# Tuning a minibinder against a YopX domain protein

The starting design is a 64-residue minibinder that lays its second and third helices against a YopX protein domain-containing protein from Bdelloidea. All structures and outcomes here are computed predictions, and none comes from an experiment.

Target sequence: MHRILFPQEARCLYDWNGQTISKCALDKLQVGCIVRCIIRNESSEQVIWEALYFEILKIKDGTFWGKTLDIYRLGEDVIGLPTNTIFTFRKNHIAEIPIMWQPSYIRKNLSKYLVQ

Starting binder: MTAEELFEKFKKEIKEFKDAGNVTDEKVKDLQRKLAKIISKYLSGPEAQNLIRKVEKELAKLLQ

Here is the predicted structure of the unmutated complex.
Amino acid sequence: MHRILFPQEARCLYDWNGQTISKCALDKLQVGCIVRCIIRNESSEQVIWEALYFEILKIKDGTFWGKTLDIYRLGEDVIGLPTNTIFTFRKNHIAEIPIMWQPSYIRKNLSKYLVQ
Amino acid sequence: MTAEELFEKFKKEIKEFKDAGNVTDEKVKDLQRKLAKIISKYLSGPEAQNLIRKVEKELAKLLQ
């Protein structure tokens, strides 16, 4: 069973710090945007997790539907999760908005809200 | 190789890429994939994930 972690969980468990993301940037997310969330395989007691990229497919009532992408992965077997798997998550699960992977038509407007 | 050694080498390679000119979205993405593959050869787990993110941050500067 796989679970999307909150960014603060990833910091506490794995010393992995997400991006500081403004409410304005989160509010501008739309279908087609690429985001990064932390996925943990809950069936394993080992440290089996990966920061994966998702393409947002749908947004409804504050919930995002995103599919896993093949942008830099160690392999589907690392956490036992295929590419193009659909997850639901909310704004507070989003750990990064990776500017380099965004469609060009989105990138210009998002970049000014992404704090280092 | 350690993550620190890799990152220093990657920063140098990224600078050379930038100085060569003709920076495009495709070329930046191709470079990221190349560097990520190298990271996967030497590192795993949290260390690999942290270095990948640092490299992506450096490359994103080229697209601003």

Helix 2 runs past the target's Y72, M100 and W101 and forms a salt bridge with its R107. Helix 3 meets the target's W16 and W49, along with a polar cluster of R36, Y53 and E96. Each round mutates the template, the best binder so far, and is compared with it.

## Round 1: A36V+I39V+R53K

A36 rests on target Y72, and I39 has no steady partner. R53 touches target W16, hydrogen-bonds to the N17 backbone and pairs with E96. The trio is predicted to diminish binding, and no reliable pose emerges. Lysine may not reproduce arginine's network, but the valines could also be responsible.

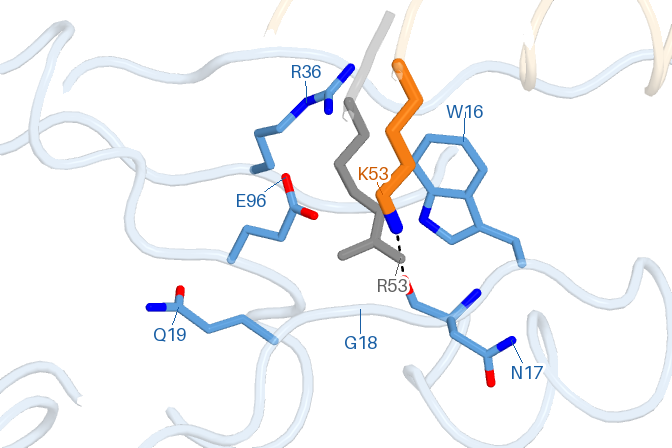
R53K near target W16, N17 and E96, with the old side chain gray, the new one orange and target residues blue. Only one of the repeated predictions is pictured each time, with dashes for its possible hydrogen bonds; the description keeps to bonds found in a majority of the models.

## Round 2: Q49H

Q49, on helix 3, hydrogen-bonds to target R36 and leans on target W49. Histidine leaves predicted binding about the same, so the template stays. The ring nestles among target W16, W49, A51 and L74, perhaps gaining enough packing to offset the lost hydrogen bond.

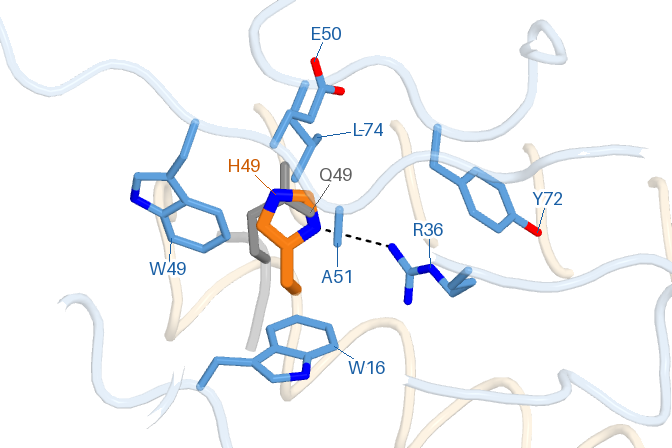
Q49H among target W16, R36, W49, A51 and L74.

## Round 3: K29F

On helix 2, K29 lies against target W101, near the similarly charged R107. Phenylalanine is predicted to diminish binding. The binder cannot be placed with confidence, so contacts do not explain why removing the charge fails to help.

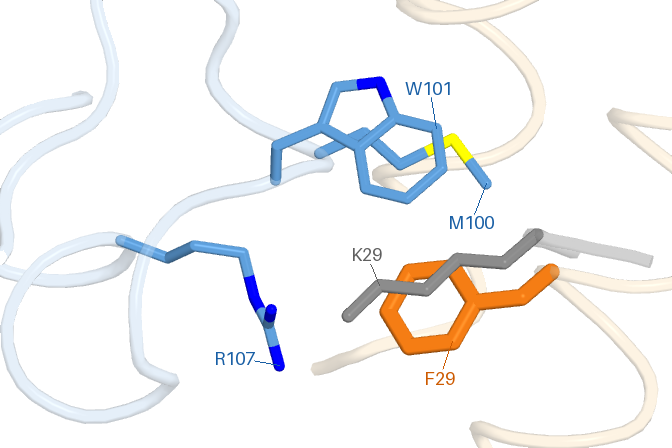
K29F beside target M100, W101 and R107.

## Round 4: E56G

E56, on helix 3, pairs with target R36, hydrogen-bonds to target Y53 and touches target M100. The prediction for glycine is diminished binding, with no dependable pose. Losing those contacts probably hurts, and glycine may also loosen the helix.

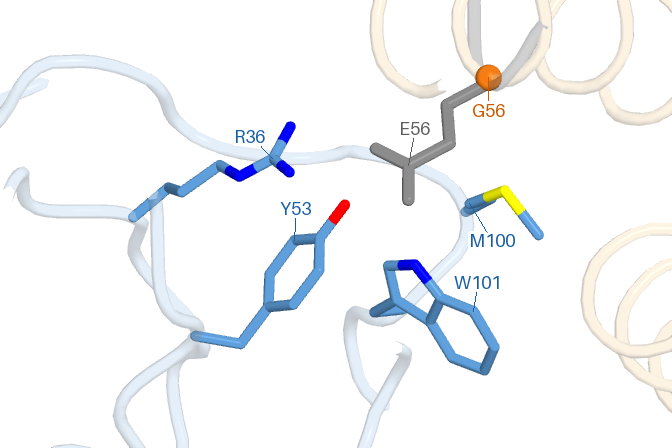
E56G laid onto the template's pose, near target R36, Y53, M100 and W101.

## Round 5: D25Y

D25 ties helix 2 to the target through a hydrogen bond with S104 and a salt bridge with R107. Tyrosine is predicted to diminish binding. Placement becomes uncertain, plausibly because a neutral ring cannot replace the charge pair.

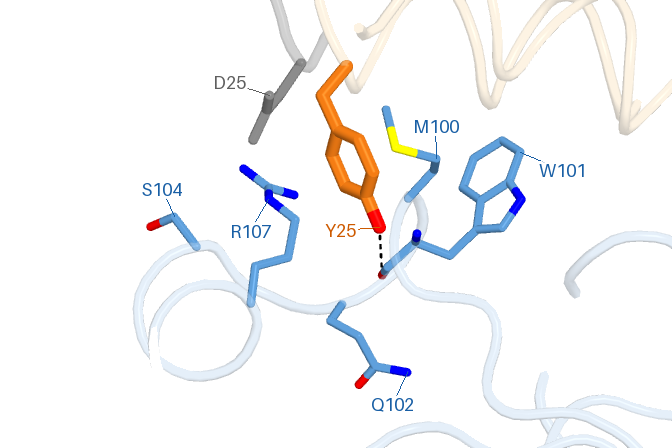
D25Y near target S104 and R107.

## Round 6: D25Y+P46T+Q49A

D25Y returns, joined by mutations at P46 and Q49, which both touch target W49. Together they are predicted to diminish binding, and the complex has no clear arrangement. Disturbing contacts on both helices may be the cause, though each mutation's share is unknown.

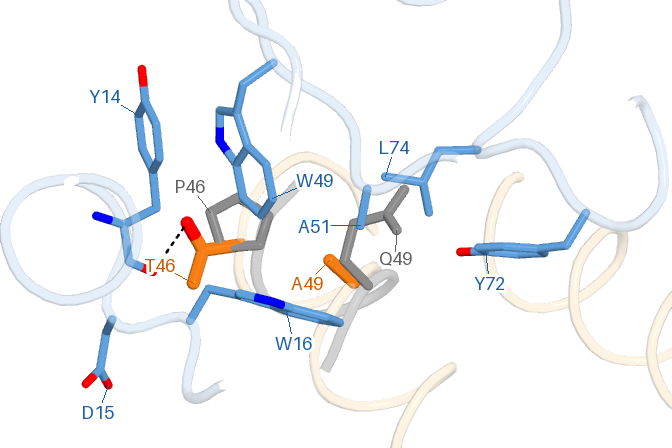
Q49A and P46T near target D15, W16 and W49.

## Round 7: R33Q+E56L

R33 lies on target W101, while E56 engages target R36 and Y53. Removing both charges is predicted to diminish binding. No trustworthy pose results. One possible factor is that leucine cannot make glutamate's polar bonds.

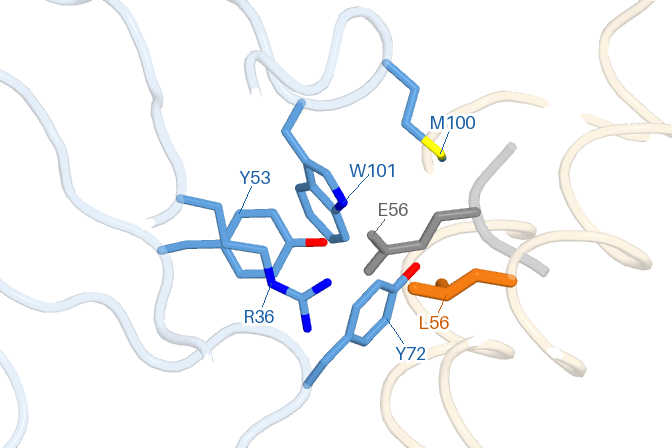
E56L near target R36, Y53 and M100.

## Round 8: K29W+N50Y+R53H

Three aromatic rings arrive: at K29 beside target W101, at N50, which grazes target D15 and W16, and at R53, the partner of target E96. The set is predicted to diminish binding and leaves the pose unresolved. Short, mostly neutral histidine probably cannot sustain the salt bridge, although added bulk elsewhere could matter too.

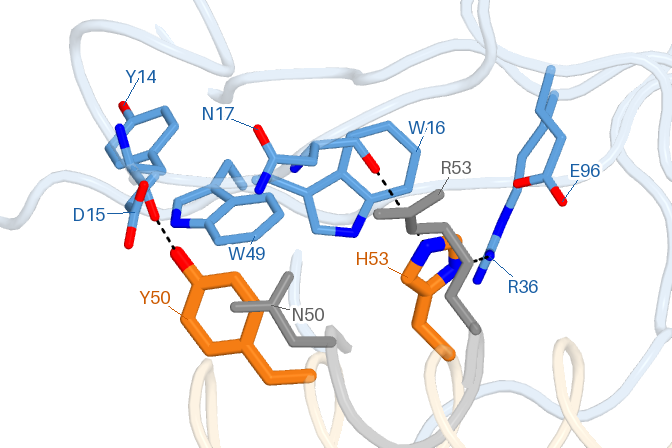
R53H and N50Y near target D15, W16, N17 and E96.

## Round 9: L63H

L63, in the binder's tail, rests against target M100 and R107. Histidine here is predicted to diminish binding, with no convincing placement. A polar ring likely suits methionine and the arginine's hydrocarbon stem less well than leucine does.

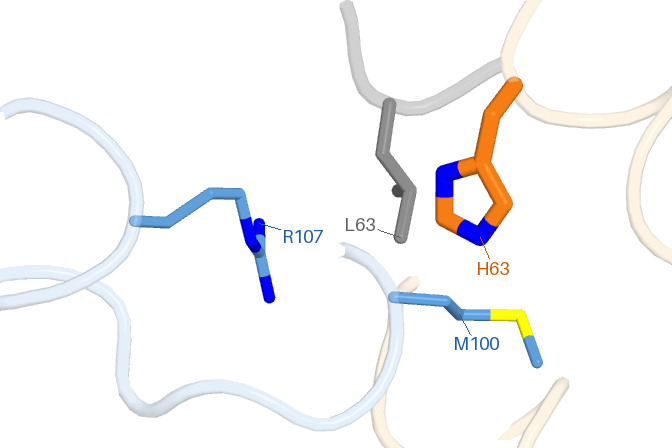
L63H beside target M100 and R107.

## Round 10: A48K

The template is still the starting design, whose A48 on helix 3 only brushes target Y72. Lysine is predicted to boost binding and is carried forward. K48 forms a salt bridge with target E50, the likely source of the gain. Elsewhere, V28 meets target M100, and R33 hydrogen-bonds to the target's I71 backbone while nearing its positive R73.

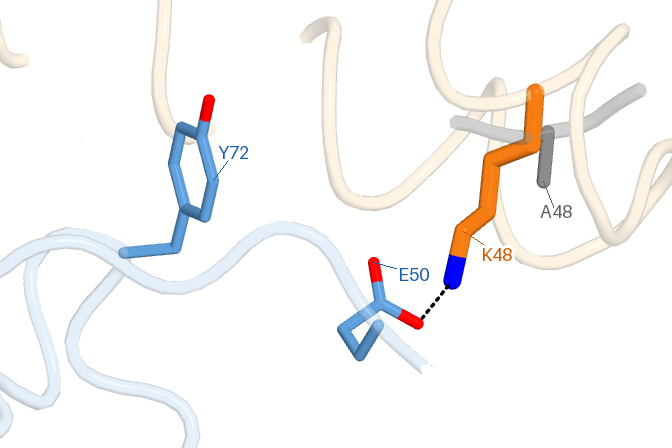
A48K with target E50 and Y72.

## Round 11: A20S+Q32A+Q49H

A20, on helix 1, has no lasting target contact. Q32 touches target Y72, M100 and W101, while Q49 now hydrogen-bonds to target R36 and E50. The combination is predicted to boost binding, and all three join the template.

H49 keeps both hydrogen bonds and its position's packing on target W16 and W49, and adds target A51. A32 touches only target M100, and S20 stays clear of the interface. Since Q49H alone changed little earlier, the gain may depend on its companions or on K48.

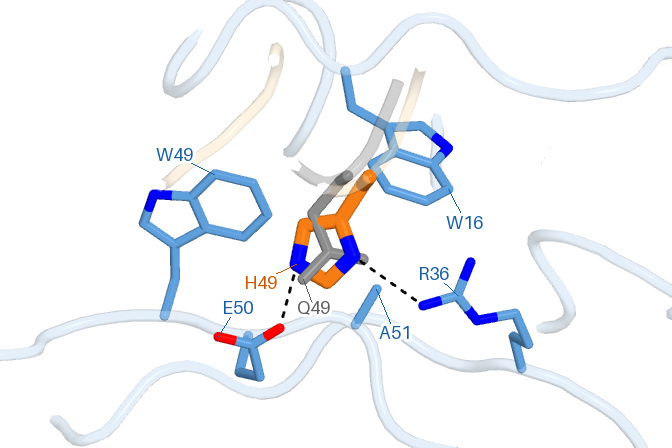
Q49H among target W16, R36, W49, E50 and A51.

## Round 12: K29F

K29 still lies on target W101, though no longer near target R107. This time phenylalanine is predicted to boost binding, and it is kept. F29 covers both M100 and W101 on the target, a hydrophobic patch well suited to a ring. The contrast with round 3 points to context: perhaps the smaller A32, one turn away, makes room, or K48 steadies the pose.

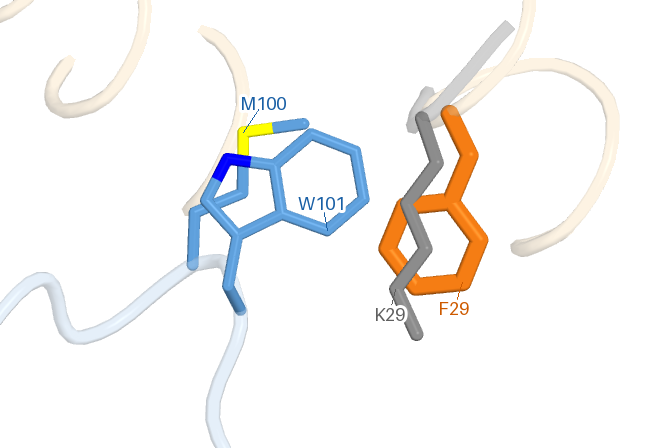
K29F against target M100 and W101.

## Round 13: A36I+A60G

A36 contacts target Y72, and A60 contacts target M100. Enlarging one and shrinking the other is predicted to boost binding, giving a new template. I36 stays on target Y72, possibly covering more of the ring, while G60 hardly reaches target M100. P46 and R53 gain hydrogen bonds to target N17, and R33 leaves target R73, which may ease repulsion. Neither mutation can be credited alone.

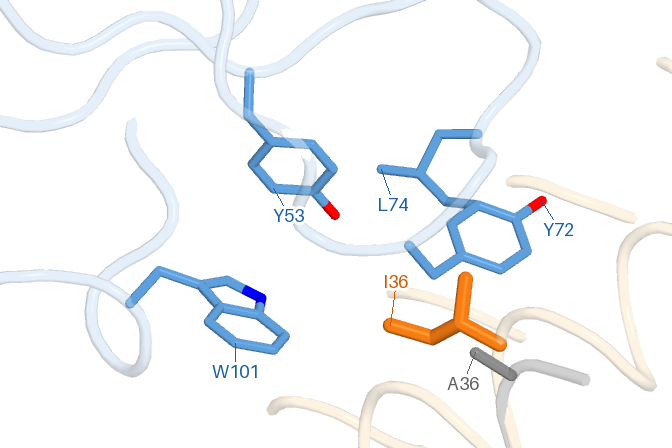
A36I near target Y53, Y72, L74 and W101.

## Round 14: R33K+G60A

R33 now rests on target I71 and Y72, and G60 skims target M100. This pair is predicted to diminish binding and is dropped. K33 shifts to target W101, A60 regains target M100, and both hydrogen bonds to target N17 disappear. The binder may be settling differently, through either mutation.

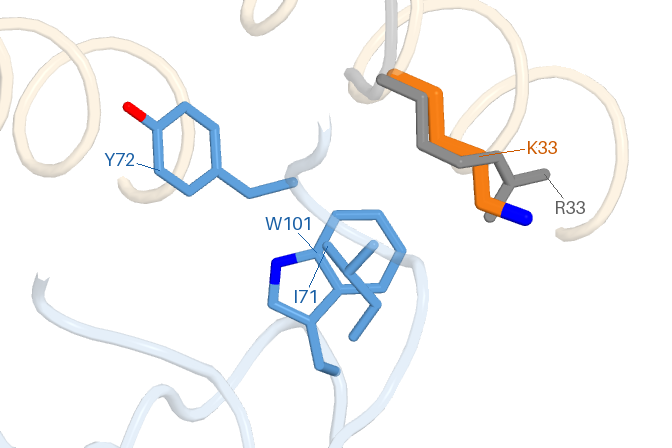
R33K near target I71, Y72 and W101.

## Round 15: A32I+H49E

In the template, A32 touches target M100 and W101, and H49 touches target W16. These mutations are predicted to diminish binding sharply. Both positions keep those neighbors, and E49 even gains a salt bridge with target R36. However, K48 loses its bridge to target E50, and P46 its bond to target N17. An acid near target E50, extra bulk at binder position 32, or both may unsettle the fit.

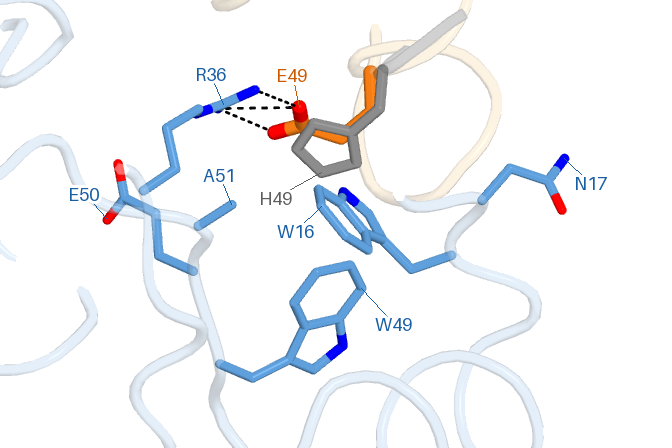
H49E among target W16, N17, R36 and E50.

## Round 16: F29I+E56A+G60W

F29 covers target M100 and W101, E56 now hydrogen-bonds to target Y53 and W101, and G60 sits at the edge of target M100. Binding is predicted to diminish greatly, and no credible pose remains. Lost hydrogen bonds, a missing ring and crowding by tryptophan are all candidate causes.

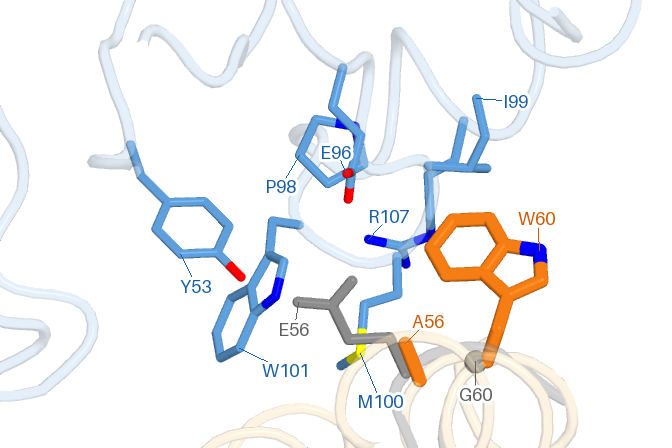
E56A and G60W laid onto the template's pose, near target Y53, P98, M100 and W101.

## Round 17: N50Q+E56W

N50 makes only glancing contact with target N17, while E56 holds target Y53 and W101. The pair is predicted to diminish binding severely, leaving the binder's position in doubt. Tryptophan in place of a hydrogen-bonded acid is the likelier cause, though it is not tested alone.

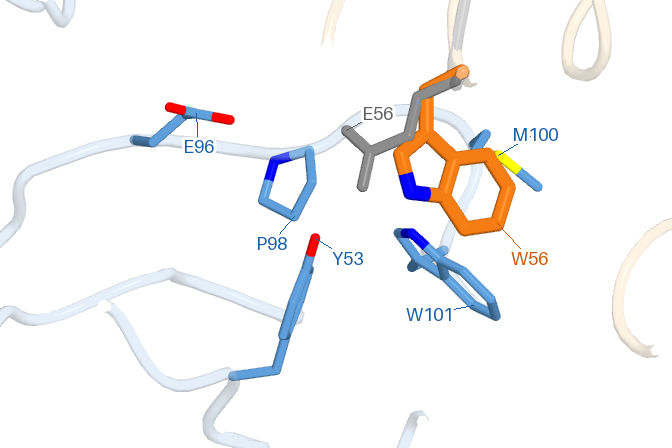
E56W laid onto the template's pose, near target Y53, E96, M100 and W101.

## The final design

The best design is the template from round 13, carrying A20S+F29's parent mutation K29F+Q32A+A36I+A48K+Q49H+A60G. It is predicted to bind far better than the start, and its interface is modelled with confidence.

Final binder: MTAEELFEKFKKEIKEFKDSGNVTDEKVFDLARKLIKIISKYLSGPEKHNLIRKVEKELGKLLQ

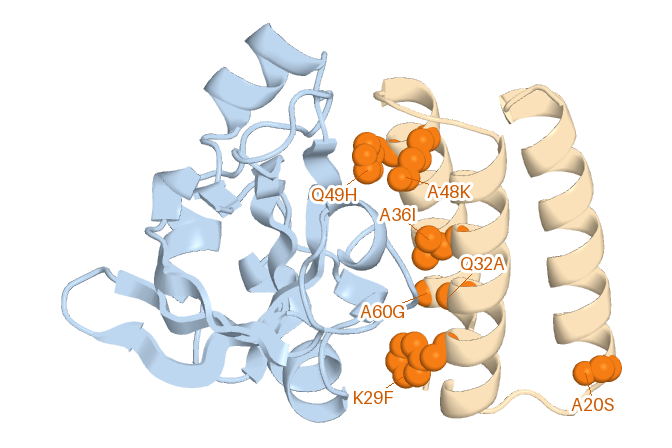
The final complex, with the target pale blue, the binder pale orange and side chains that differ from the start as orange spheres.

## What this target wants from a binder

The predictions favor a hydrophobic center flanked by complementary charges. The binder's F29 and small A32 cover target M100 and W101, its L59 and L63 add packing on that methionine, and its I36 and R33 meet target Y72. Around them, acidic D25 pairs with target R107, basic K48 with target E50, and R53 with target E96. E56 hydrogen-bonds to target Y53 and W101, and every variant replacing it fares worse, despite its closeness to the target's acidic E96. H49, against target W16, and tiny G60 are favored as parts of combinations.

The predictions argue against giving up D25, R53 or E56, or putting a polar ring in place of L63. Bulk at binder positions 32 and 60 and an acid at 49 also look unfavorable, although that evidence comes from combined mutations. Context matters as well: a new salt bridge can accompany a worse design, and F29 is predicted to help only after other positions have changed.